Scientist: The target is a type II toxin-antitoxin system RelE/ParE family toxin from a Spirochaetaceae bacterium: MIRIIWSTIAAQDLDDIVSWILDNHSTRQAESFVNTIDAEVQQLLQQPQSGRVIPELERQNITKYHELVLPPWRLFYTIDSDQVLIHAVIDGKRNIEDVLLRRNIR

The starting binder is a nanobody: QVQLVESGGGLVQAEGSLRLSCLVSGDVRRRLVMGWYRQAPGKQREFVARIGLMGGIKYADSVRGRFTISKDNSKKTLYLQMGSLQPEDTAVYYCRLYSDGVYWGQGTQVTVSS

Co-folded model of the target and the binder:
């Protein structure tokens, strides 16, 4: 049985985004975002390979990192046997390599 | 109807402890952020602590290290464990919920005597 595991930092990312939407938009928009994230992540229980390999890393022959693209956000994950490990949810304009290095994600 | 009901307030001596509870009742959609606010006599309502959907926590500087926010999703209850209480913590404490709207509780009085 596949399980979805959120790293502590990724969980904080999501909470920070929700808070930002609440501060700058509305409860309705925050709820919609959460429902979208939940639905997309739930699909990984059935199709863990459905997120694309992160293109910036694929060009460097690093293929273990997958992403879900939910504009303007990118959700990064890896697959380990029966687990989907979510490492980050970040603004798509950020440098992914910097994020992985600063968070010691290997 | 969504309702928030605070409990656990009361009179306590300085350096004492109290635990506040906020029960969420009614047909509640996803609880996005829950938190505690307080209002002392003659002052504006101020932020105390909040906890997000994924468990991310924030505290006001004045309570960091003394108060602990937590939640029990199965009981639909938000908690505030208050330690090292001082007279300046005296206030009405309010529970707040962001969901499909913004909801407030009626408040519970906390009085800290010297």
């Amino acid at each position: 049985m596949i399980r979805i595991i959120w790293s502590t930092i990724a969980a904080q990312d999501l909470d920070d985004i929700v808070s930002w939407i609440l501060d700058n938009h509305s409860t309705r928009q925050a709820e919609s975002f959460v429902n979208t994230i939940d639905a997309e992540v739930q699909q990984l229980l059935q199709q863990p390979q459905s997120g694309r390999v992160i293109p910036e890393l694929e060009r460097q022959n690093i293929t273990k990192y997958h992403e879900l693209v939910l504009p303007p956000w990118r959700l990064f994950y890896t697959i380990d046997s029966d687990q989907v490990l979510i490492h980050a949810v970040i603004d798509g304009k950020r440098n992914i390599e910097d994020v992985l290095l600063r968070r010691n994600i290997r | 109807q969504v309702q928030l009901v605070e409990s656990g307030g009361g009179l306590v001596q300085a350096e004492g402890s109290l635990r506040l509870s906020c029960l969420v009742s009614g047909d509640v959609r996803r609880r996005l952020v829950m938190g505690w606010y307080r209002q002392a006599p003659g002052k504006q309502r101020e932020f105390v602590a909040r906890i997000g959907l994924m468990g991310g926590i924030k505290y006001a500087d004045s309570v960091r290290g003394r108060f602990t926010i937590s939640k029990d999703n199965s009981k639909k209850t938000l908690y505030l464990q208050m330690g090292s209480l001082q007279p300046e913590d005296t206030a009405v404490y309010y529970c707040r919920l962001y969901s499909d709207g913004v909801y407030w509780g009626q408040g519970t009085q906390v009085t800290v005597s010297s």

Where do they meet?

Colleague: On a mostly helical surface of the target. The binder's CDR1 faces target L22, A30, E31, V34, N35 and D38. CDR2 hydrogen-bonds through its backbone to target D15 and rests M54 against W6, A11 and L14, while CDR3 reaches L22 and T27. Numbering is sequential along each chain. All structures and binding effects here come from computation, not measurement.

Scientist: Take L32→Y in CDR1. The binder's leucine lies against target A30, E31 and V34.

Colleague: That is predicted to weaken binding. Tyrosine finds no lasting contact, and binder R30 loses target V34 and N35, although new contacts form with S19 and D23. The ring is probably too bulky here.

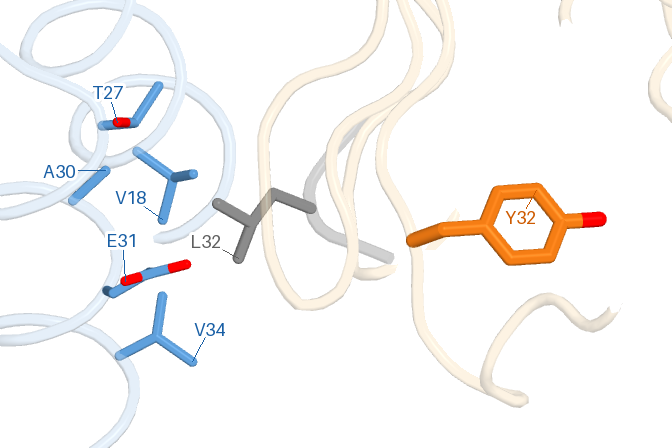
L32→Y near target A30, E31 and V34, with the old side chain gray, the new one orange and target residues blue. Only one of the repeated predictions is pictured each time, with dashes for its possible hydrogen bonds; the description keeps to bonds found in a majority of the models.

Scientist: What about V102→I in CDR3, where valine only grazes target T27?

Colleague: Predicted binding stays about the same. Isoleucine also just skims T27, so the extra carbon seems to find little to do.

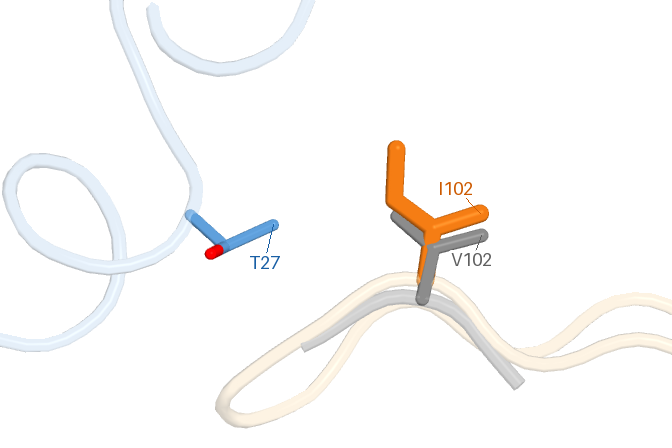
V102→I beside target T27.

Scientist: And R31→V? That CDR1 arginine has no consistent contact with the target.

Colleague: The edit is predicted to stabilize the complex, and this mutant becomes the working design. Valine makes no steady contact either, but binder R50 gains a salt bridge to target D16 and packing against S19, and binder I57 a backbone hydrogen bond to Q12. The effect looks indirect, perhaps through the shape of the loop.

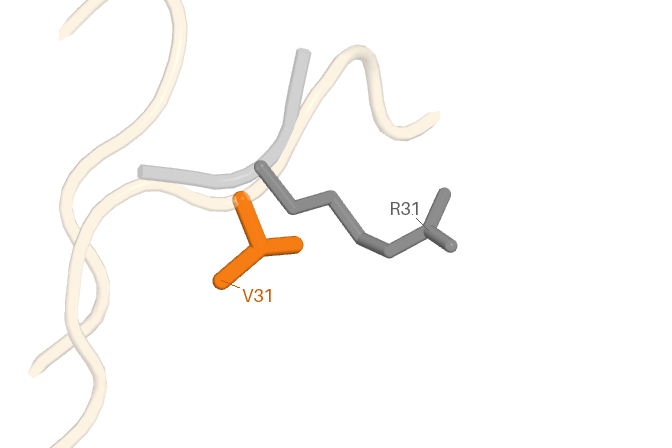
R31→V, with no target residue close enough to draw.

Scientist: How does G101→N fare? The CDR3 glycine sits at the fringe of target T27.

Colleague: It leaves predicted binding essentially unchanged. Asparagine stays just as peripheral. Binder R29 and L32 pick up target E31 and V34, while the links to D16 and Q12 go, possibly an even trade.

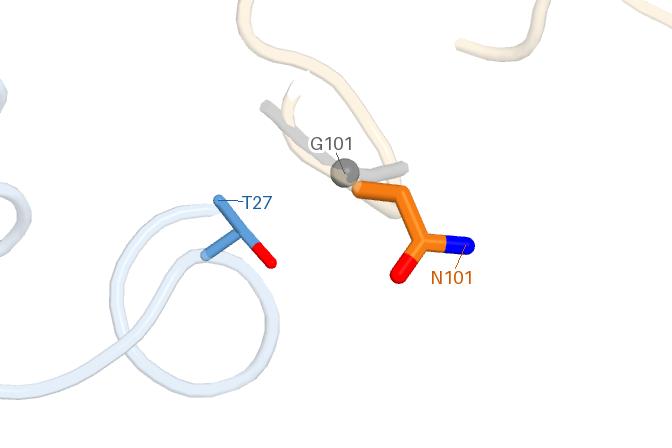
G101→N beside target T27.

Scientist: Suppose L32→I, G56→V and D100→M come together. In the working design, L32 touches target L22 and A30, G56 in CDR2 bonds to D15 through its backbone, and D100 in CDR3 brushes T27.

Colleague: Together they are predicted to destabilize the complex greatly. I32 touches target V34 instead, V56 keeps the bond and packs against A11, Q12 and D15, and M100 hardly reaches E31. Binder G55 and I57 lose their backbone bonds, though other contacts appear. Branched side chains may distort the loops, but no single edit can be blamed.

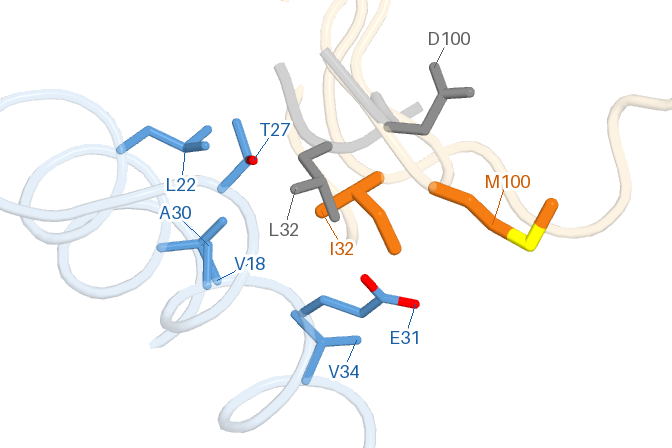
L32→I and D100→M near target L22, T27, A30, E31 and V34.

Scientist: What if that glycine at the edge of target T27 takes a charge, G101→R?

Colleague: No real change in binding is predicted. Arginine barely reaches T27, and contacts elsewhere shift much as with asparagine. The position appears tolerant because it lies at the rim.

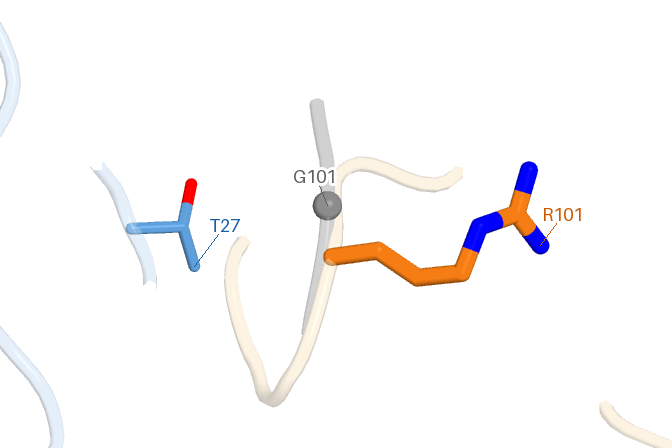
G101→R beside target T27.

Scientist: Now V33→F in CDR1. The valine rests on target L22.

Colleague: Binding is predicted to weaken sharply. Phenylalanine spreads over target D15, V18, S19 and L22, but binder R50 loses D16 and S19, and I57 loses Q12. The ring probably crowds CDR2, so covering more surface need not mean fitting better.

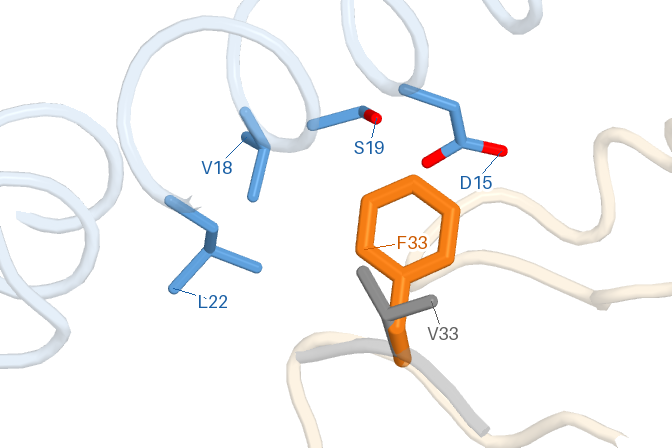
V33→F against target D15, V18, S19 and L22.

Scientist: And L32→F, replacing the leucine on target L22 and A30?

Colleague: This mutant is predicted to destabilize the complex. The ring lies against target V18, E31 and V34 instead. With tyrosine also unfavorable, the likely problem is aromatic bulk rather than the hydroxyl.

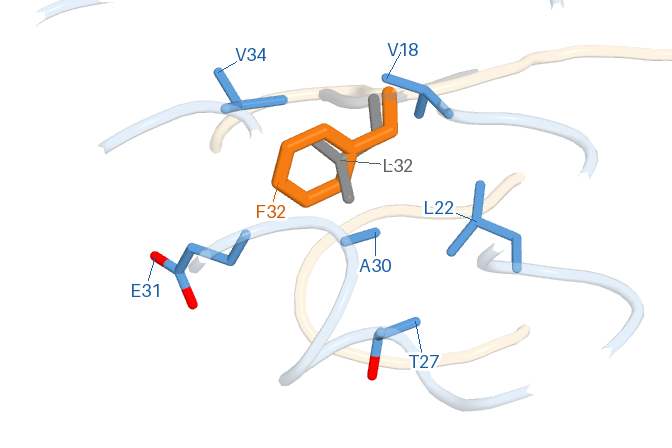
L32→F among target V18, L22, A30, E31 and V34.

Scientist: In CDR2, K58 only just reaches target D16. What does K58→I do?

Colleague: The predicted stability of the complex hardly moves. Isoleucine has no steady partner; CDR1 gains contacts with target E31, V34 and D38, while those with L22, D16 and S19 are lost from binder L32 and R50. The lysine seems to contribute little in this design.

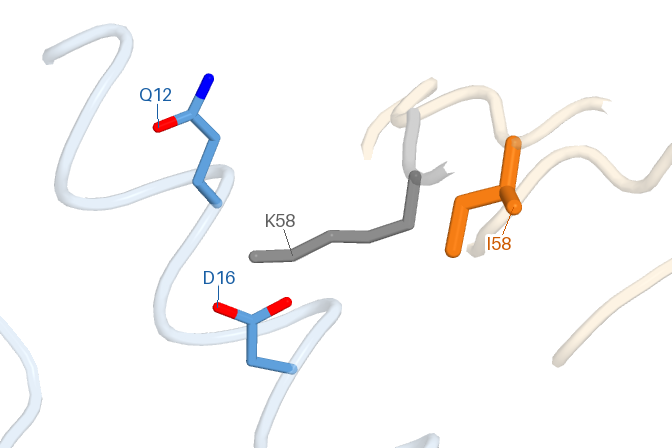
K58→I near target Q12 and D16.

Scientist: Consider R30→Q, V33→Y and G55→S. Binder R30 hydrogen-bonds to target N35, V33 touches L22, and G55's backbone bonds to D15.

Colleague: The combination is predicted to weaken binding severely. No reliable bound arrangement emerges, so new contacts can't be described. A ring at 33 is a suspect, given the phenylalanine result, but the other edits could contribute.

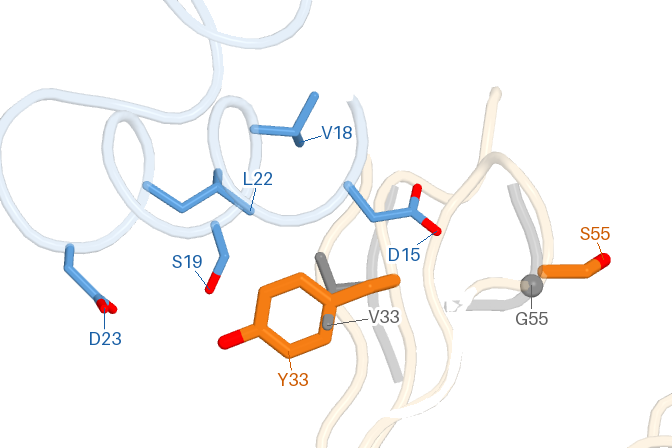
V33→Y and G55→S near target D15, V18, S19, L22 and D23.

Scientist: What about R30→L alone, replacing the CDR1 arginine that bonds to target N35?

Colleague: It is predicted to weaken binding. Leucine leans on target E31, and binder R29 gains a salt bridge there, but the N35 bond is gone. This polar, acidic patch probably suits a long, positively charged hydrogen-bond donor.

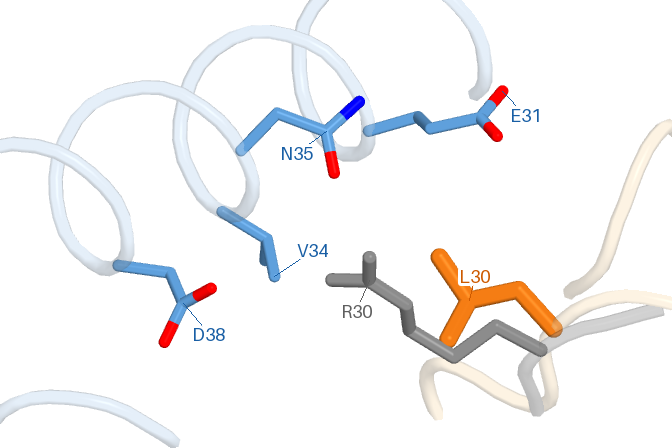
R30→L near target E31, V34, N35 and D38.

Scientist: Then there's G56→T. The glycine's contact is its backbone bond to target D15.

Colleague: Here the complex is predicted to be stabilized, and the edit joins R31→V in the working design. Threonine keeps the backbone bond, adds a side-chain hydrogen bond to D15, and packs against Q12 and D15. Its hydroxyl, which valine lacks, plausibly explains the gain. Elsewhere, binder R29 and L32 gain target E31 and V34, while contacts with L22, D16 and S19 lapse.

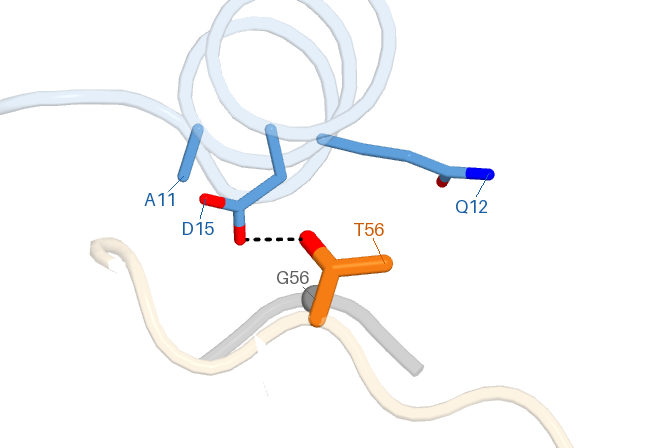
G56→T beside target A11, Q12 and D15.

Scientist: How about R30→D, M54→L and T56→A? Binder R30 now touches target V34, bonds to N35 and pairs with D38. M54 nestles against W6, A11, L14 and D15, and T56 holds Q12 and D15.

Colleague: A large destabilization of the complex is predicted, with no trustworthy placement of the binder. Aspartate might repel target D38, leucine might fit methionine's niche poorly, and alanine has no hydroxyl for D15. Their shares can't be separated.

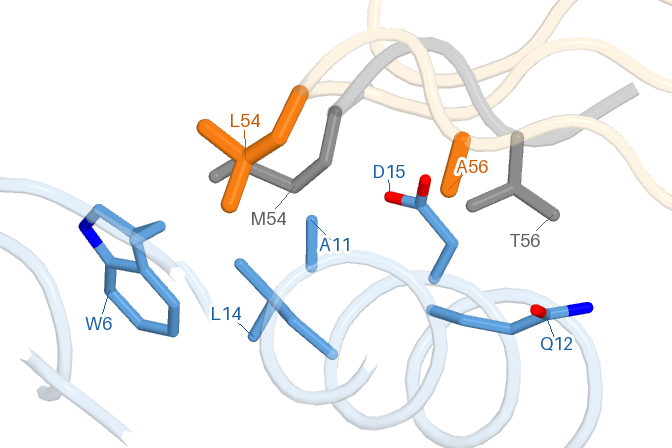
M54→L and T56→A near target W6, A11, Q12, L14 and D15.

Scientist: And L32→R with V33→F and K58→L? Binder L32 contacts target A30, E31 and V34, V33 contacts L22, and K58 skims D16.

Colleague: They are predicted to weaken binding drastically, and the bound geometry is too uncertain to read. V33→F was already strongly unfavorable alone, and a charge at 32 may sit badly on that largely nonpolar patch.

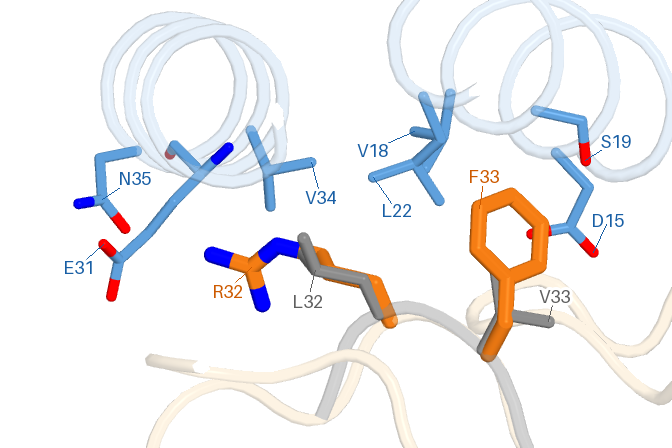
L32→R and V33→F, laid onto the earlier design's pose, near target V18, L22, E31 and V34.

Scientist: Take R30→Y, R50→L and G101→Q. Binder R30 engages target V34, N35 and D38, while R50 in CDR2 grazes S19 and G101 grazes T27.

Colleague: This set is predicted to destabilize the complex. Y30 packs and hydrogen-bonds at target E31 instead, L50 has no lasting contact, and Q101 remains marginal. Binder L32 also trades its partners for L22. Losing R30's bonds is a plausible cause, though it isn't isolated here.

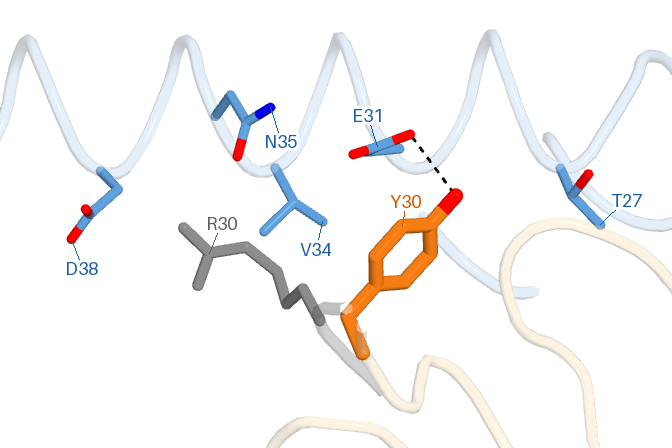
R30→Y near target E31, V34, N35 and D38.

Scientist: What happens with V33→E, Y98→A and G101→N? Binder V33 and CDR3's Y98 both lie against target L22, and G101 is at the edge of T27.

Colleague: That mutant is predicted to strengthen binding, so all three edits enter the working design. E33 touches target L22 and S19 and hydrogen-bonds to S19, A98 still reaches L22, and N101 stays peripheral. Binder R50 gains D15 packing and a D16 salt bridge, and L32 regains L22, although R29, L32 and G55 each give up a contact. Flexible glutamate may fit where a ring doesn't, and alanine may free up room. G101→N was neutral earlier, which points toward the other two without separating them.

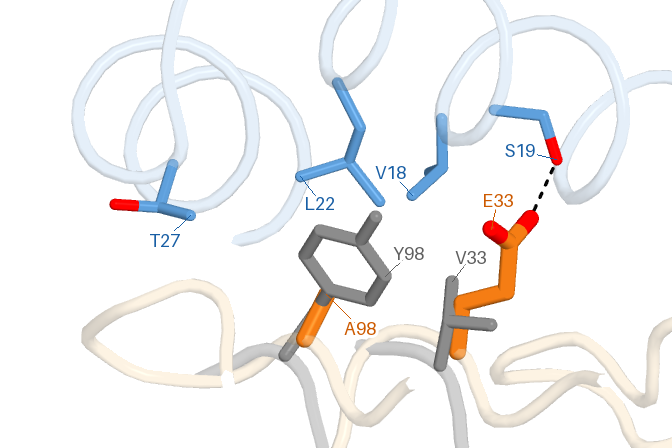
V33→E and Y98→A near target V18, S19, L22 and T27.

Scientist: Within CDR2, consider G52→P, L53→Y and I57→L. G52 brushes target D15, L53 bonds to D15 through its backbone and touches V34, and I57 brushes Q12.

Colleague: Binding is predicted to weaken. P52 packs against D15, Y53 keeps leucine's contacts and adds a hydrogen bond to D38, and L57 has no steady partner. However, binder R50 loses D15 and D16, and E33 loses its S19 packing and sits close to target D23. Repulsion between those two acids may outweigh the new contacts.

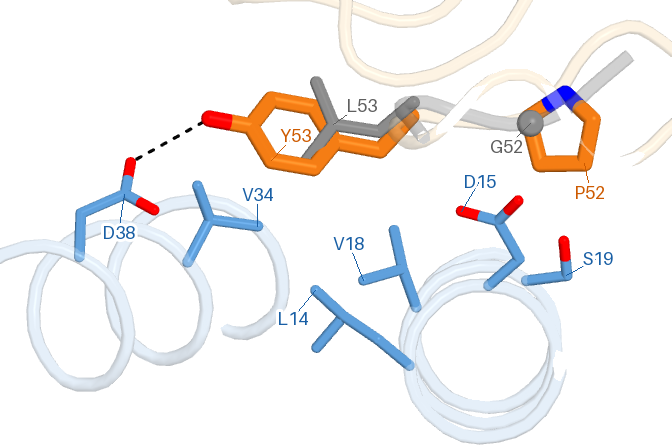
G52→P and L53→Y near target D15, V18, V34 and D38.

Scientist: And L53→P alone, at that leucine spanning target D15 and V34?

Colleague: The complex is predicted to be about as stable as before, so leucine stays. Proline packs against target D15 and V18 but has no backbone NH to donate, and binder L32 loses L22. The new packing may compensate, though the contacts don't settle it.

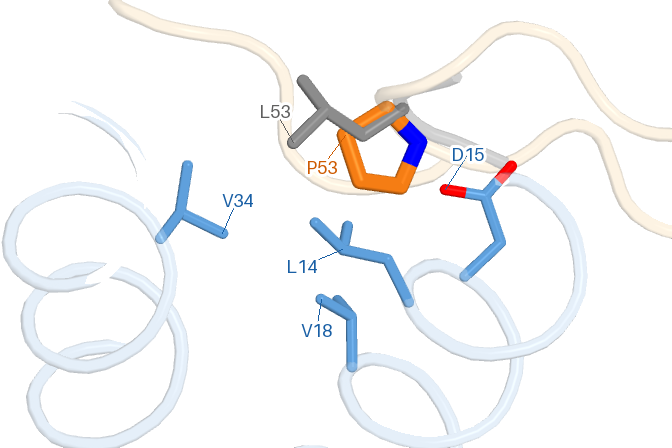
L53→P near target L14, D15, V18 and V34.

Scientist: Which design comes out best overall?

Colleague: The one carrying R31→V, V33→E, G56→T, Y98→A and G101→N. It is predicted to bind far more strongly than the start, with a confidently modelled interface: QVQLVESGGGLVQAEGSLRLSCLVSGDVRRVLEMGWYRQAPGKQREFVARIGLMGTIKYADSVRGRFTISKDNSKKTLYLQMGSLQPEDTAVYYCRLASDNVYWGQGTQVTVSS

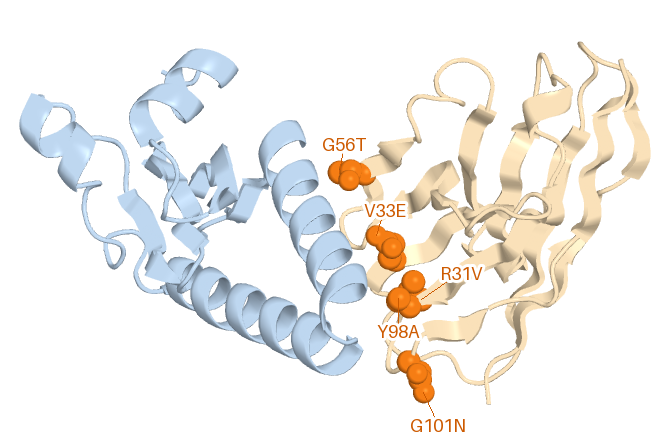
The final complex, with the target pale blue, the binder pale orange and side chains that differ from the start as orange spheres.

Scientist: So what does this target want from a binder?

Colleague: The predictions favor a CDR2 that surrounds target D15 with backbone hydrogen bonds and a small hydroxyl side chain at 56. Methionine at 54 lies against target W6, A11 and L14, though it was never varied alone. They favor arginine at 30 for target N35 and D38, and binder R50, K58 and R96 complement the acidic D16 and D23. Around target L22, they favor leucine at 32 and, as a pair, glutamate at 33 and alanine at 98. Valine is preferred to arginine at 31, apparently indirectly.

Positions 58, 101 and 102 tolerate the substitutions tried singly, and 53 accepts proline. The predictions argue against aromatic rings at 32 or 33, against giving up arginine at 30 and, more tentatively, against reshaping CDR2 in ways that bring binder E33 toward target D23.